# Substitutions in a minibinder against a CHAP domain-containing protein

A phenylalanine on a surface loop of the target lies between two helices of a 70-residue minibinder. The target is a CHAP domain-containing protein from Gammaproteobacteria, possibly a single domain of it. All structures and binding effects described here are computed, and none is measured.

Target sequence: MKETQKAILNVASKEVGKQEIPKGSNWGVHVQGYLKSVGITFPAAWCAAFVYWVLKQAELHKPVPRTGGVLRMWRETPAIHRVVDPQPGDVFIMDYGKGLGHTGFIERVEGTKLFTIEGNTNNEGSREGYEVARRVRERSKCVGFLRFW

Starting binder: DPNAIVVDEAFVKSPEFRKFLRFLIRYVVVGDMPEPSPEEQELFLVLFLKMMKELGPERTKEIVKEVFNE

Predicted starting complex, target first:
Amino acid sequence: MKETQKAILNVASKEVGKQEIPKGSNWGVHVQGYLKSVGITFPAAWCAAFVYWVLKQAELHKPVPRTGGVLRMWRETPAIHRVVDPQPGDVFIMDYGKGLGHTGFIERVEGTKLFTIEGNTNNEGSREGYEVARRVRERSKCVGFLRFW
Amino acid sequence: DPNAIVVDEAFVKSPEFRKFLRFLIRYVVVGDMPEPSPEEQELFLVLFLKMMKELGPERTKEIVKEVFNE
């Protein structure tokens, strides 16, 4: 892996297990840090903020808009960063419709499965995810991928 | 004084509150709204924490979801 791929995944991996305080609040000291990196100082869905925050720590955030909106991030990131075949360190984008999306980092790819590191796995304002966690996602559920490394 | 606001069912059903919440949801999710001021962000933080305390986490999530689907 390139040093920049390693940097992204090292930063994201160190966050695994950090949680909302209290659970279900979209808040707490760690979540506040992610949200603040995109200019949000109130409880909100934070998966896109987590992505931005990780890229900022790796100093790869300049092409990424400062937003908490997954689909805004997808639309407004320059298209040169879009890739077809995902690799470790890439960002996946899911579009749930009605302006909702989800995003995180790809740690590993095995066939049609993406092994991911994600903040807040639920951006609907209801609580199903409450932490930075590893997940498994189907590649076919993603609308696209972004590469900053 | 945001701390003087009583957060009960009548308040959360008020048109003024639901309009404010919709504005913030659109800002976060869609990004097609102006950035809320520091004062607006602080007001919502106070109201959200009061909702969590007075109405509980499940009712708070319901309210956000209702407004999002309006």

That phenylalanine, target Phe42, meets binder Leu24 and Val28 from helix 2, and Gln41 and Phe44 from helix 3. Helix 3 continues past target Pro43, Trp27 and Ser25, while binder Phe68 in helix 4 reaches target Leu100. Each candidate is built on and compared with the baseline, the best design so far.

## Q41I

Binder Gln41, here replaced by isoleucine, rests against target Phe42 and hydrogen-bonds to the Thr41 side chain and the Gly39 and Thr41 backbone. Predicted binding is much weaker. The candidate has no reliable pose, plausibly because a hydrocarbon side chain cannot supply those bonds.

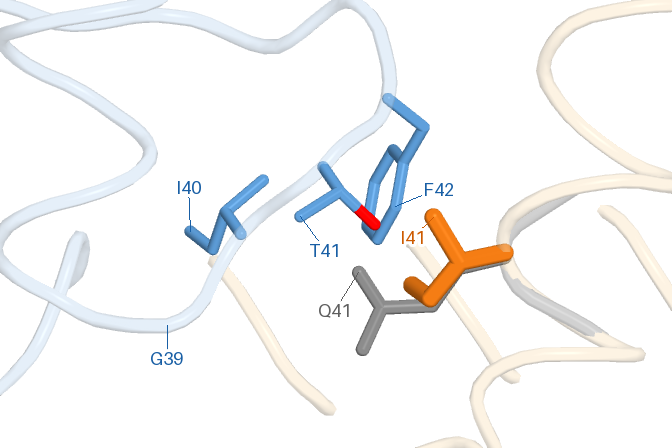
Q41I laid onto the earlier pose, with the old side chain gray, the new one orange, and target Gly39, Ile40, Thr41 and Phe42 blue. Throughout, dashed lines are the polar contacts of just the one model drawn; the text counts only contacts that most of the models share.

## L24F

Phenylalanine replaces binder Leu24, which leans on target Phe42 from helix 2. The candidate comes out behind in the prediction. Its placement is uncertain, so crowding by the larger, rigid ring is only a possible explanation.

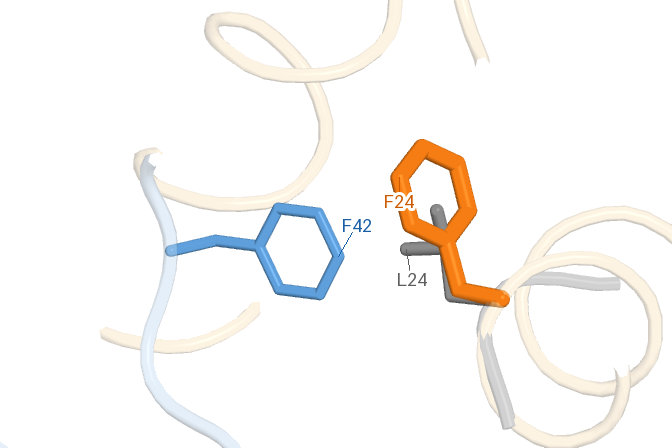
L24F beside target Phe42.

## Q41H

Histidine takes the place of binder Gln41 and its hydrogen bonds to target Gly39 and Thr41. This gives much weaker predicted binding, and no dependable pose emerges. Histidine can donate and accept hydrogen bonds, but its ring probably cannot reproduce the geometry of glutamine's amide.

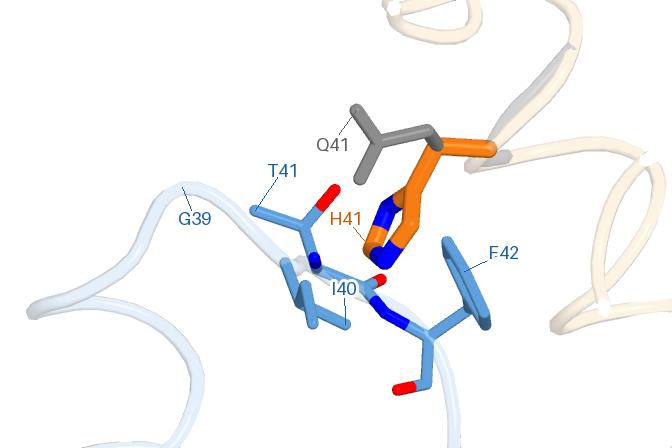
Q41H laid onto the earlier pose, with target Gly39 through Phe42.

## F44H

Binder Phe44 in helix 3, which lies against target Phe42, becomes histidine. Predicted binding is weaker. The complex is too uncertain to assign contacts, though partly burying a polar ring beside a hydrophobic one could be costly.

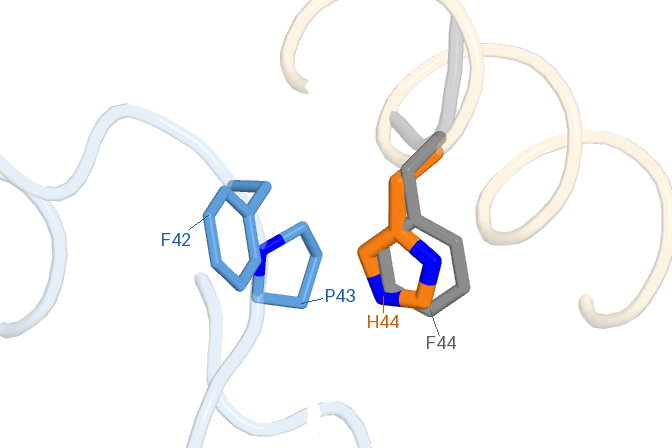
F44H with target Phe42 and Pro43.

## F48Y

Tyrosine adds a hydroxyl to binder Phe48, whose ring covers target Pro43 from helix 3. The candidate comes out far ahead in the prediction and becomes the baseline. Tyr48 keeps the same contact, a common pairing of an aromatic face with proline. The hydroxyl may suit the nearby polar loop at target Ser25 and Asn26, but no new bond appears in this candidate to explain the gain.

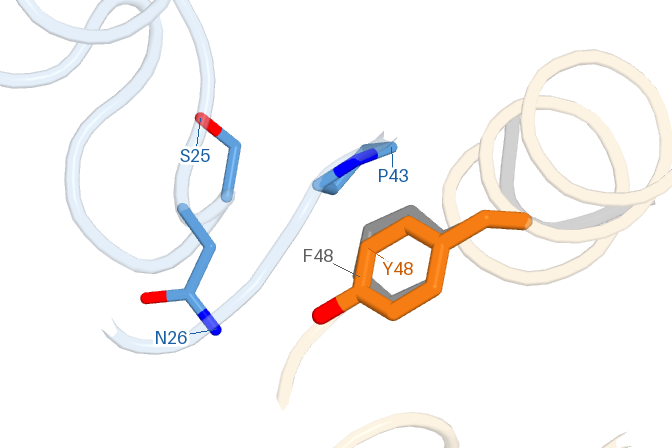
F48Y with target Ser25, Asn26 and Pro43.

## V30D

Binder Val30 in helix 2 only grazes target Arg72 and Arg75 in the baseline, and it changes to aspartate. Predicted binding weakens. Asp30 just brushes Arg72 and forms no salt bridge, so the carboxylate may lose some contact with water without gaining a partner.

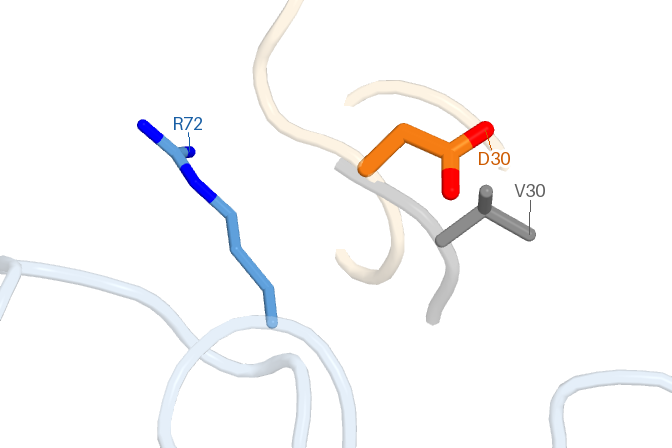
V30D near target Arg72.

## Q41S

Serine shortens binder Gln41, the hydrogen-bonding partner of target Gly39 and Thr41. The prediction puts this candidate behind. Ser41 scarcely reaches target Thr41 and Phe42 and appears too short for the original bonds. Binder Tyr27, Tyr48 and Met52 gain contacts with target Phe42, Ser25 and Gly24, respectively, which seemingly do not cover the loss.

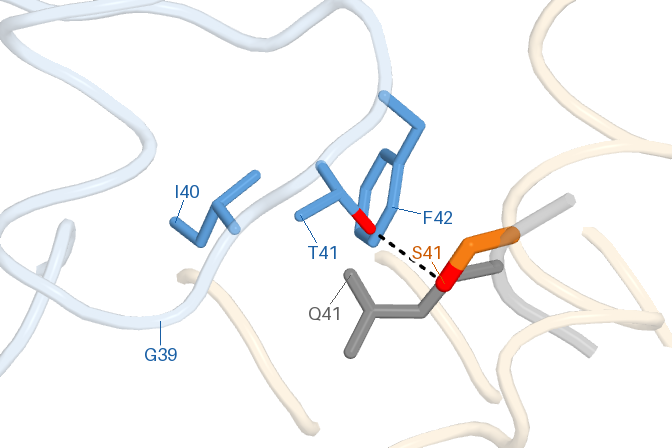
Q41S alongside target Gly39, Ile40, Thr41 and Phe42.

## V28I

Binder Val28 in helix 2 nestles among target Ile40, Phe42, Ala44 and Gly68, with a backbone-to-backbone hydrogen bond to Gly69. With isoleucine here, predicted binding is about the same, and the baseline keeps valine. Ile28 retains the Ile40, Phe42 and Gly68 contacts but loses Ala44 and the backbone bond, while binder Val29 picks up target Gly99. These changes may roughly cancel.

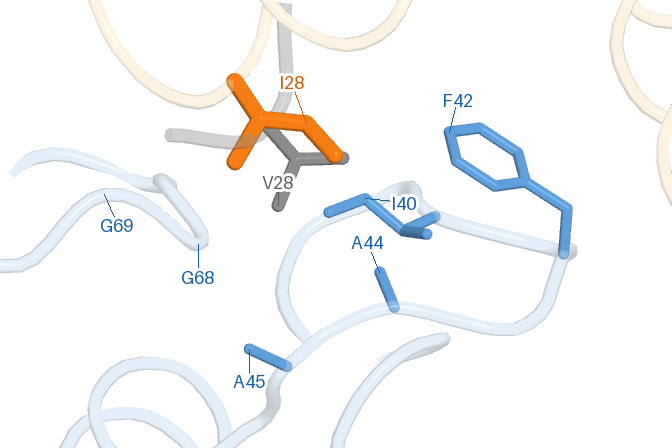
V28I among target Ile40, Phe42, Ala44, Ala45, Gly68 and Gly69.

## V29I

Isoleucine replaces binder Val29, a helix 2 residue in faint contact with target Gly69, Gly99 and Leu100. The candidate is level in the prediction and is not carried forward. Ile29 sits more fully against Leu100, but that extra hydrophobic contact seems to add little.

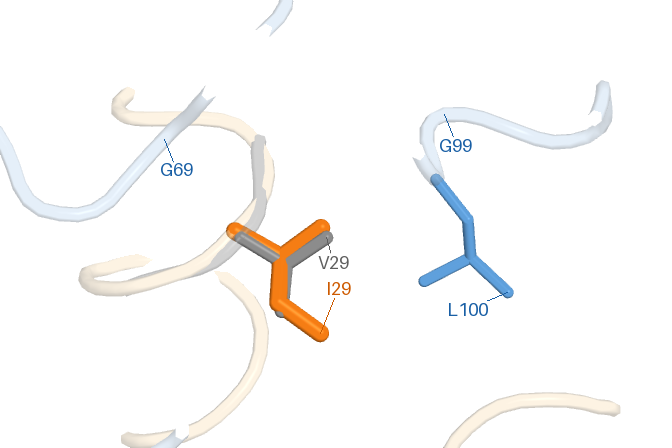
V29I with target Gly69, Gly99 and Leu100.

## F44G

Glycine removes the side chain of binder Phe44, whose ring meets target Phe42. Predicted binding is stronger, and F44G joins F48Y in the baseline. Gly44 hardly contacts Phe42, so the gain is not explained by new packing. Glycine usually destabilizes a helix, but here it may give the target loop room to settle that neither phenylalanine nor histidine allows.

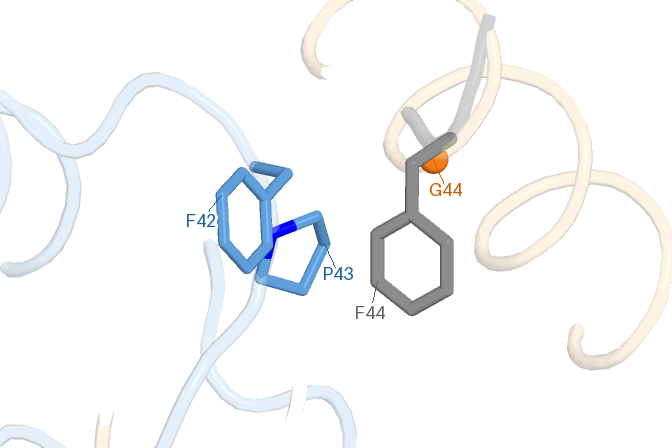
F44G next to target Phe42 and Pro43.

## P36S

Binder Pro36, in the loop between helices 2 and 3, makes only glancing contact with target Phe42 and becomes serine. The candidate falls far behind in the prediction, with no trustworthy pose. So slight a contact does not explain this. Proline restricts the backbone and may help hold the two helices in their binding arrangement.

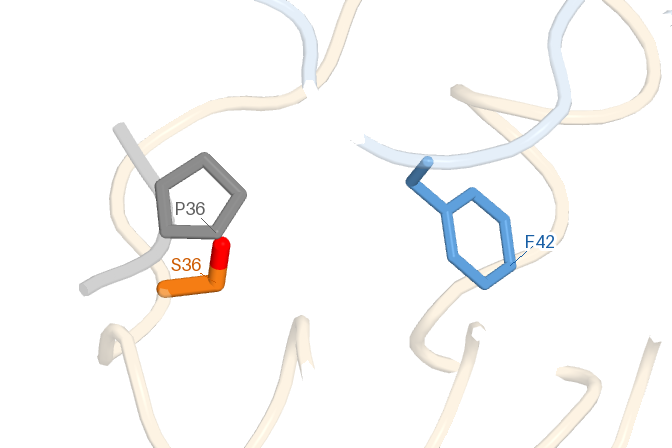
P36S near target Phe42.

## V28Q

Glutamine replaces binder Val28 amid target Ile40, Phe42, Ala44 and Gly68. Predicted binding is much weaker. Gln28 nevertheless keeps most of the packing and the backbone bond to target Gly69, touches Ala45, and hydrogen-bonds to the backbone of Ala45 and Gly68. The contacts alone do not account for the result. Burying a longer, polar side chain in this largely nonpolar niche may cost more than the new bonds return.

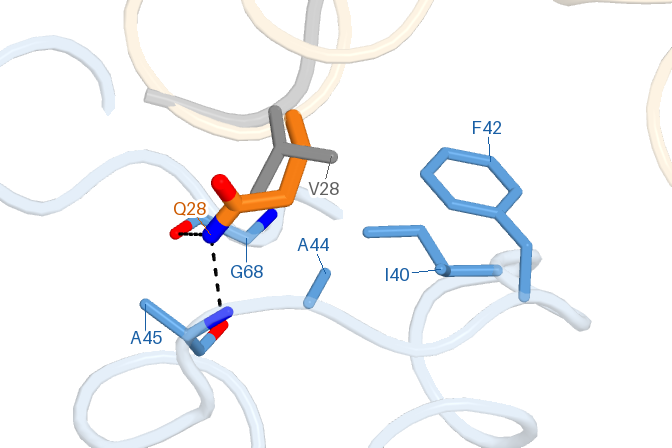
V28Q among target Ile40, Phe42, Ala44, Ala45 and Gly68.

## Q41E

Glutamate puts a carboxylate in place of the amide of binder Gln41, which bonds to target Gly39 and Thr41. The prediction places the candidate far behind. Glu41 still touches target Phe42 and bonds to the Thr41 side chain, and binder Val30 gains target Gly99, but the bonds to the target backbone at Gly39 and Thr41 disappear. The likely cause is that charged glutamate, despite its similar shape, cannot donate hydrogen bonds to backbone carbonyls.

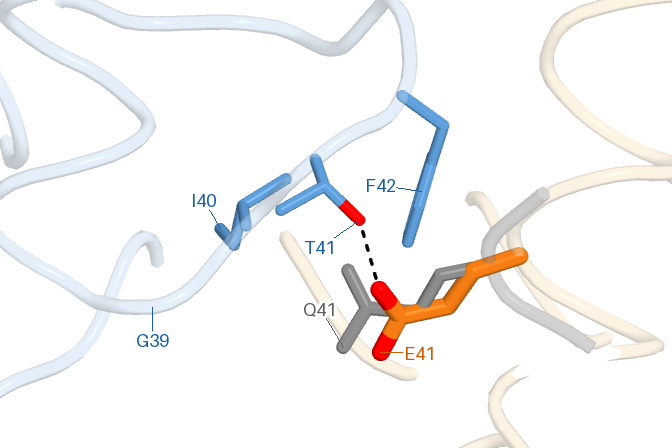
Q41E facing target Gly39, Ile40, Thr41 and Phe42.

## V29E

Binder Val29, which rests on target Leu100 in the current baseline, becomes glutamate. This candidate comes out ahead in the prediction, and V29E is carried forward. Glu29 keeps the Leu100 contact, and binder Val30 now meets target Gly99. No salt bridge appears. Glutamate's methylene groups may provide enough packing while its charged tip stays in water, an option that valine and isoleucine lack.

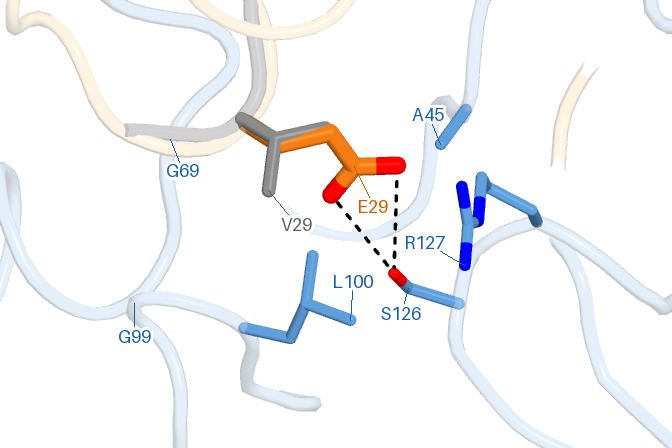
V29E with target Ala45, Gly69, Gly99, Leu100, Ser126 and Arg127.

## I25P

Proline replaces binder Ile25, a helix 2 residue with no consistent target contact. Predicted binding becomes much weaker. Pro25 touches target Ile40, but the binder shifts and its Val30 loses target Gly99. Proline lacks the backbone hydrogen that a helix relies on, so it probably distorts the segment carrying binder Leu24 and Val28.

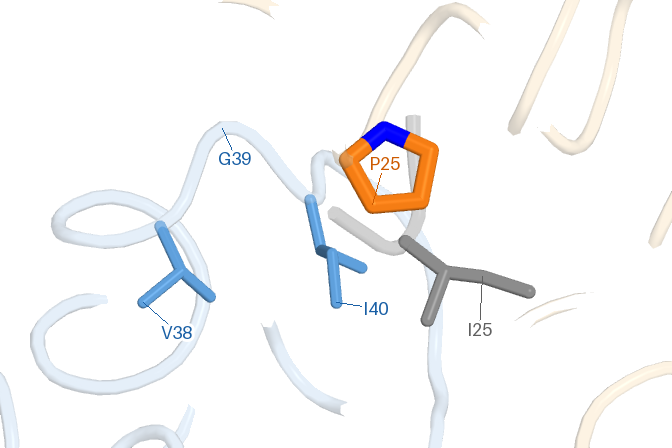
I25P with the old binder laid onto the new pose, beside target Val38, Gly39 and Ile40.

## G44R

Binder Gly44, only marginally in contact with target Phe42, changes to arginine. The candidate lands far behind in the prediction. Arg44 lies against Phe42, while binder Tyr48 trades a hydrogen bond to target Asn26, present in the current baseline, for one to the Ser25 backbone. Bulk and charge at this position may nudge helix 3 out of place, consistent with glycine faring better than either ring.

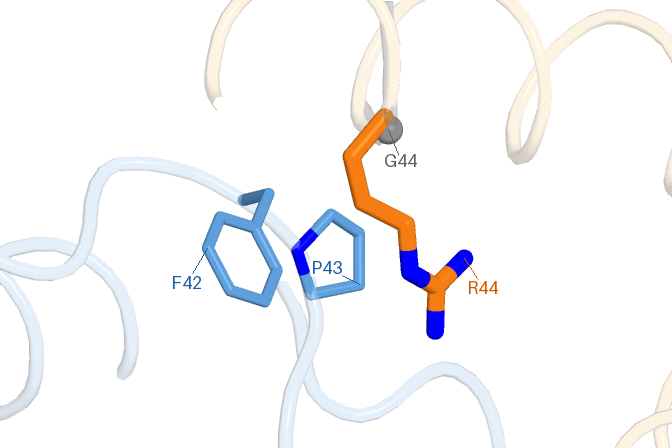
G44R beside target Phe42 and Pro43.

## K65R

Arginine replaces binder Lys65 in helix 4, which has no lasting contact with the target. Predicted binding is essentially unchanged, and lysine stays. Arg65 merely skims target Glu128, so exchanging one positive side chain for another at this edge probably matters little.

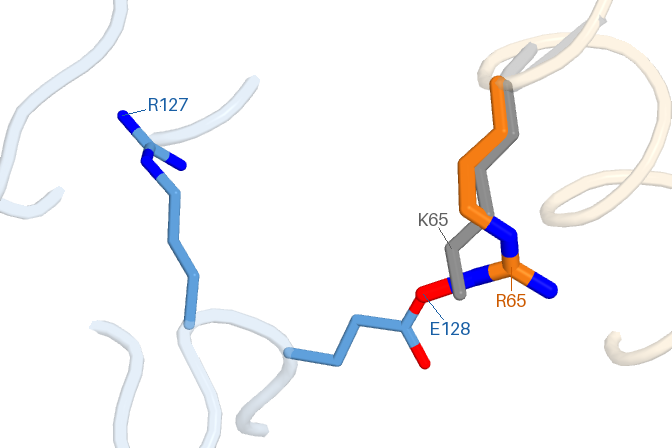
K65R near target Arg127 and Glu128.

## Q41N

Asparagine trims one methylene from binder Gln41, which bonds to target Gly39 and Thr41 and leans on Phe42. The result is much weaker predicted binding. Asn41 keeps only the bond to the Thr41 side chain, and binder Val30 loses target Gly99. The amide apparently needs glutamine's full length to reach the target backbone.

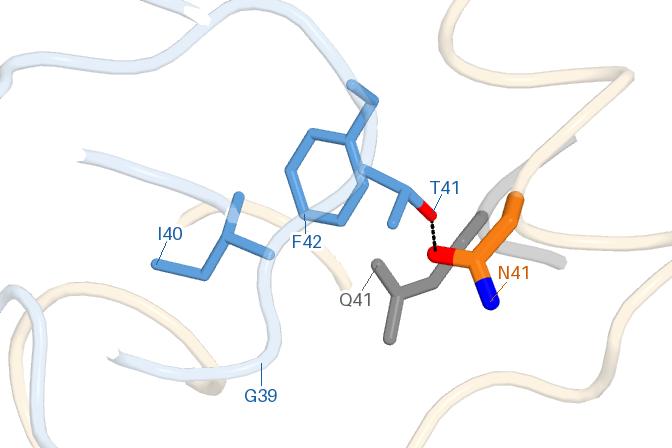
Q41N alongside target Gly39, Ile40, Thr41 and Phe42.

## The resulting design

The best design overall carries F48Y, F44G and V29E. Its predicted binding is much stronger than that of the starting binder, and its interface is modelled with confidence.

Final binder: DPNAIVVDEAFVKSPEFRKFLRFLIRYVEVGDMPEPSPEEQELGLVLYLKMMKELGPERTKEIVKEVFNE

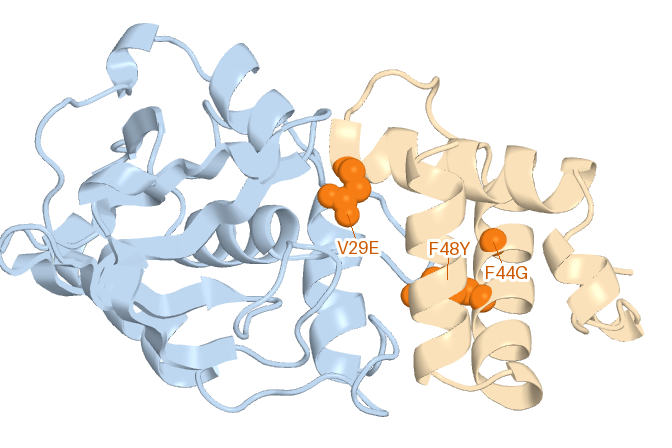
The whole final complex, with the target pale blue, the binder pale orange, and side chains that differ from the start as orange spheres.

## What this target wants from a binder

The predictions favor a binder that surrounds target Phe42 with aliphatic side chains and hydrogen-bonds to the adjoining loop backbone. Binder Leu24, Val28 and Leu45 supply the packing, with Leu45 also covering target Trp27 and Pro43. Position 28 suits a compact hydrophobic residue, either valine or isoleucine. Binder Gln41 supplies the hydrogen bonds, apparently through a combination of reach and donor chemistry that none of the tested replacements matches.

Around this core, the predictions favor tyrosine at binder position 48, lying on target Pro43 and, in the final model, bonding to Asn26. They prefer glycine at binder position 44, glutamate at 29 beside target Leu100, and proline at 36 in the connecting loop. Binder Met52 and Phe68 contact target Ser25 and Leu100, respectively, though no substitution tests their contribution.

The changes to avoid in the binder, according to the predictions, are replacing Gln41, putting phenylalanine at 24 or glutamine at 28, adding bulk at 44, and placing proline at 25 within helix 2. Aspartate at 30 is also disfavored despite the nearby target arginines. Extra contacts alone are a poor guide at this site, where a side chain can add hydrogen bonds and still weaken predicted binding.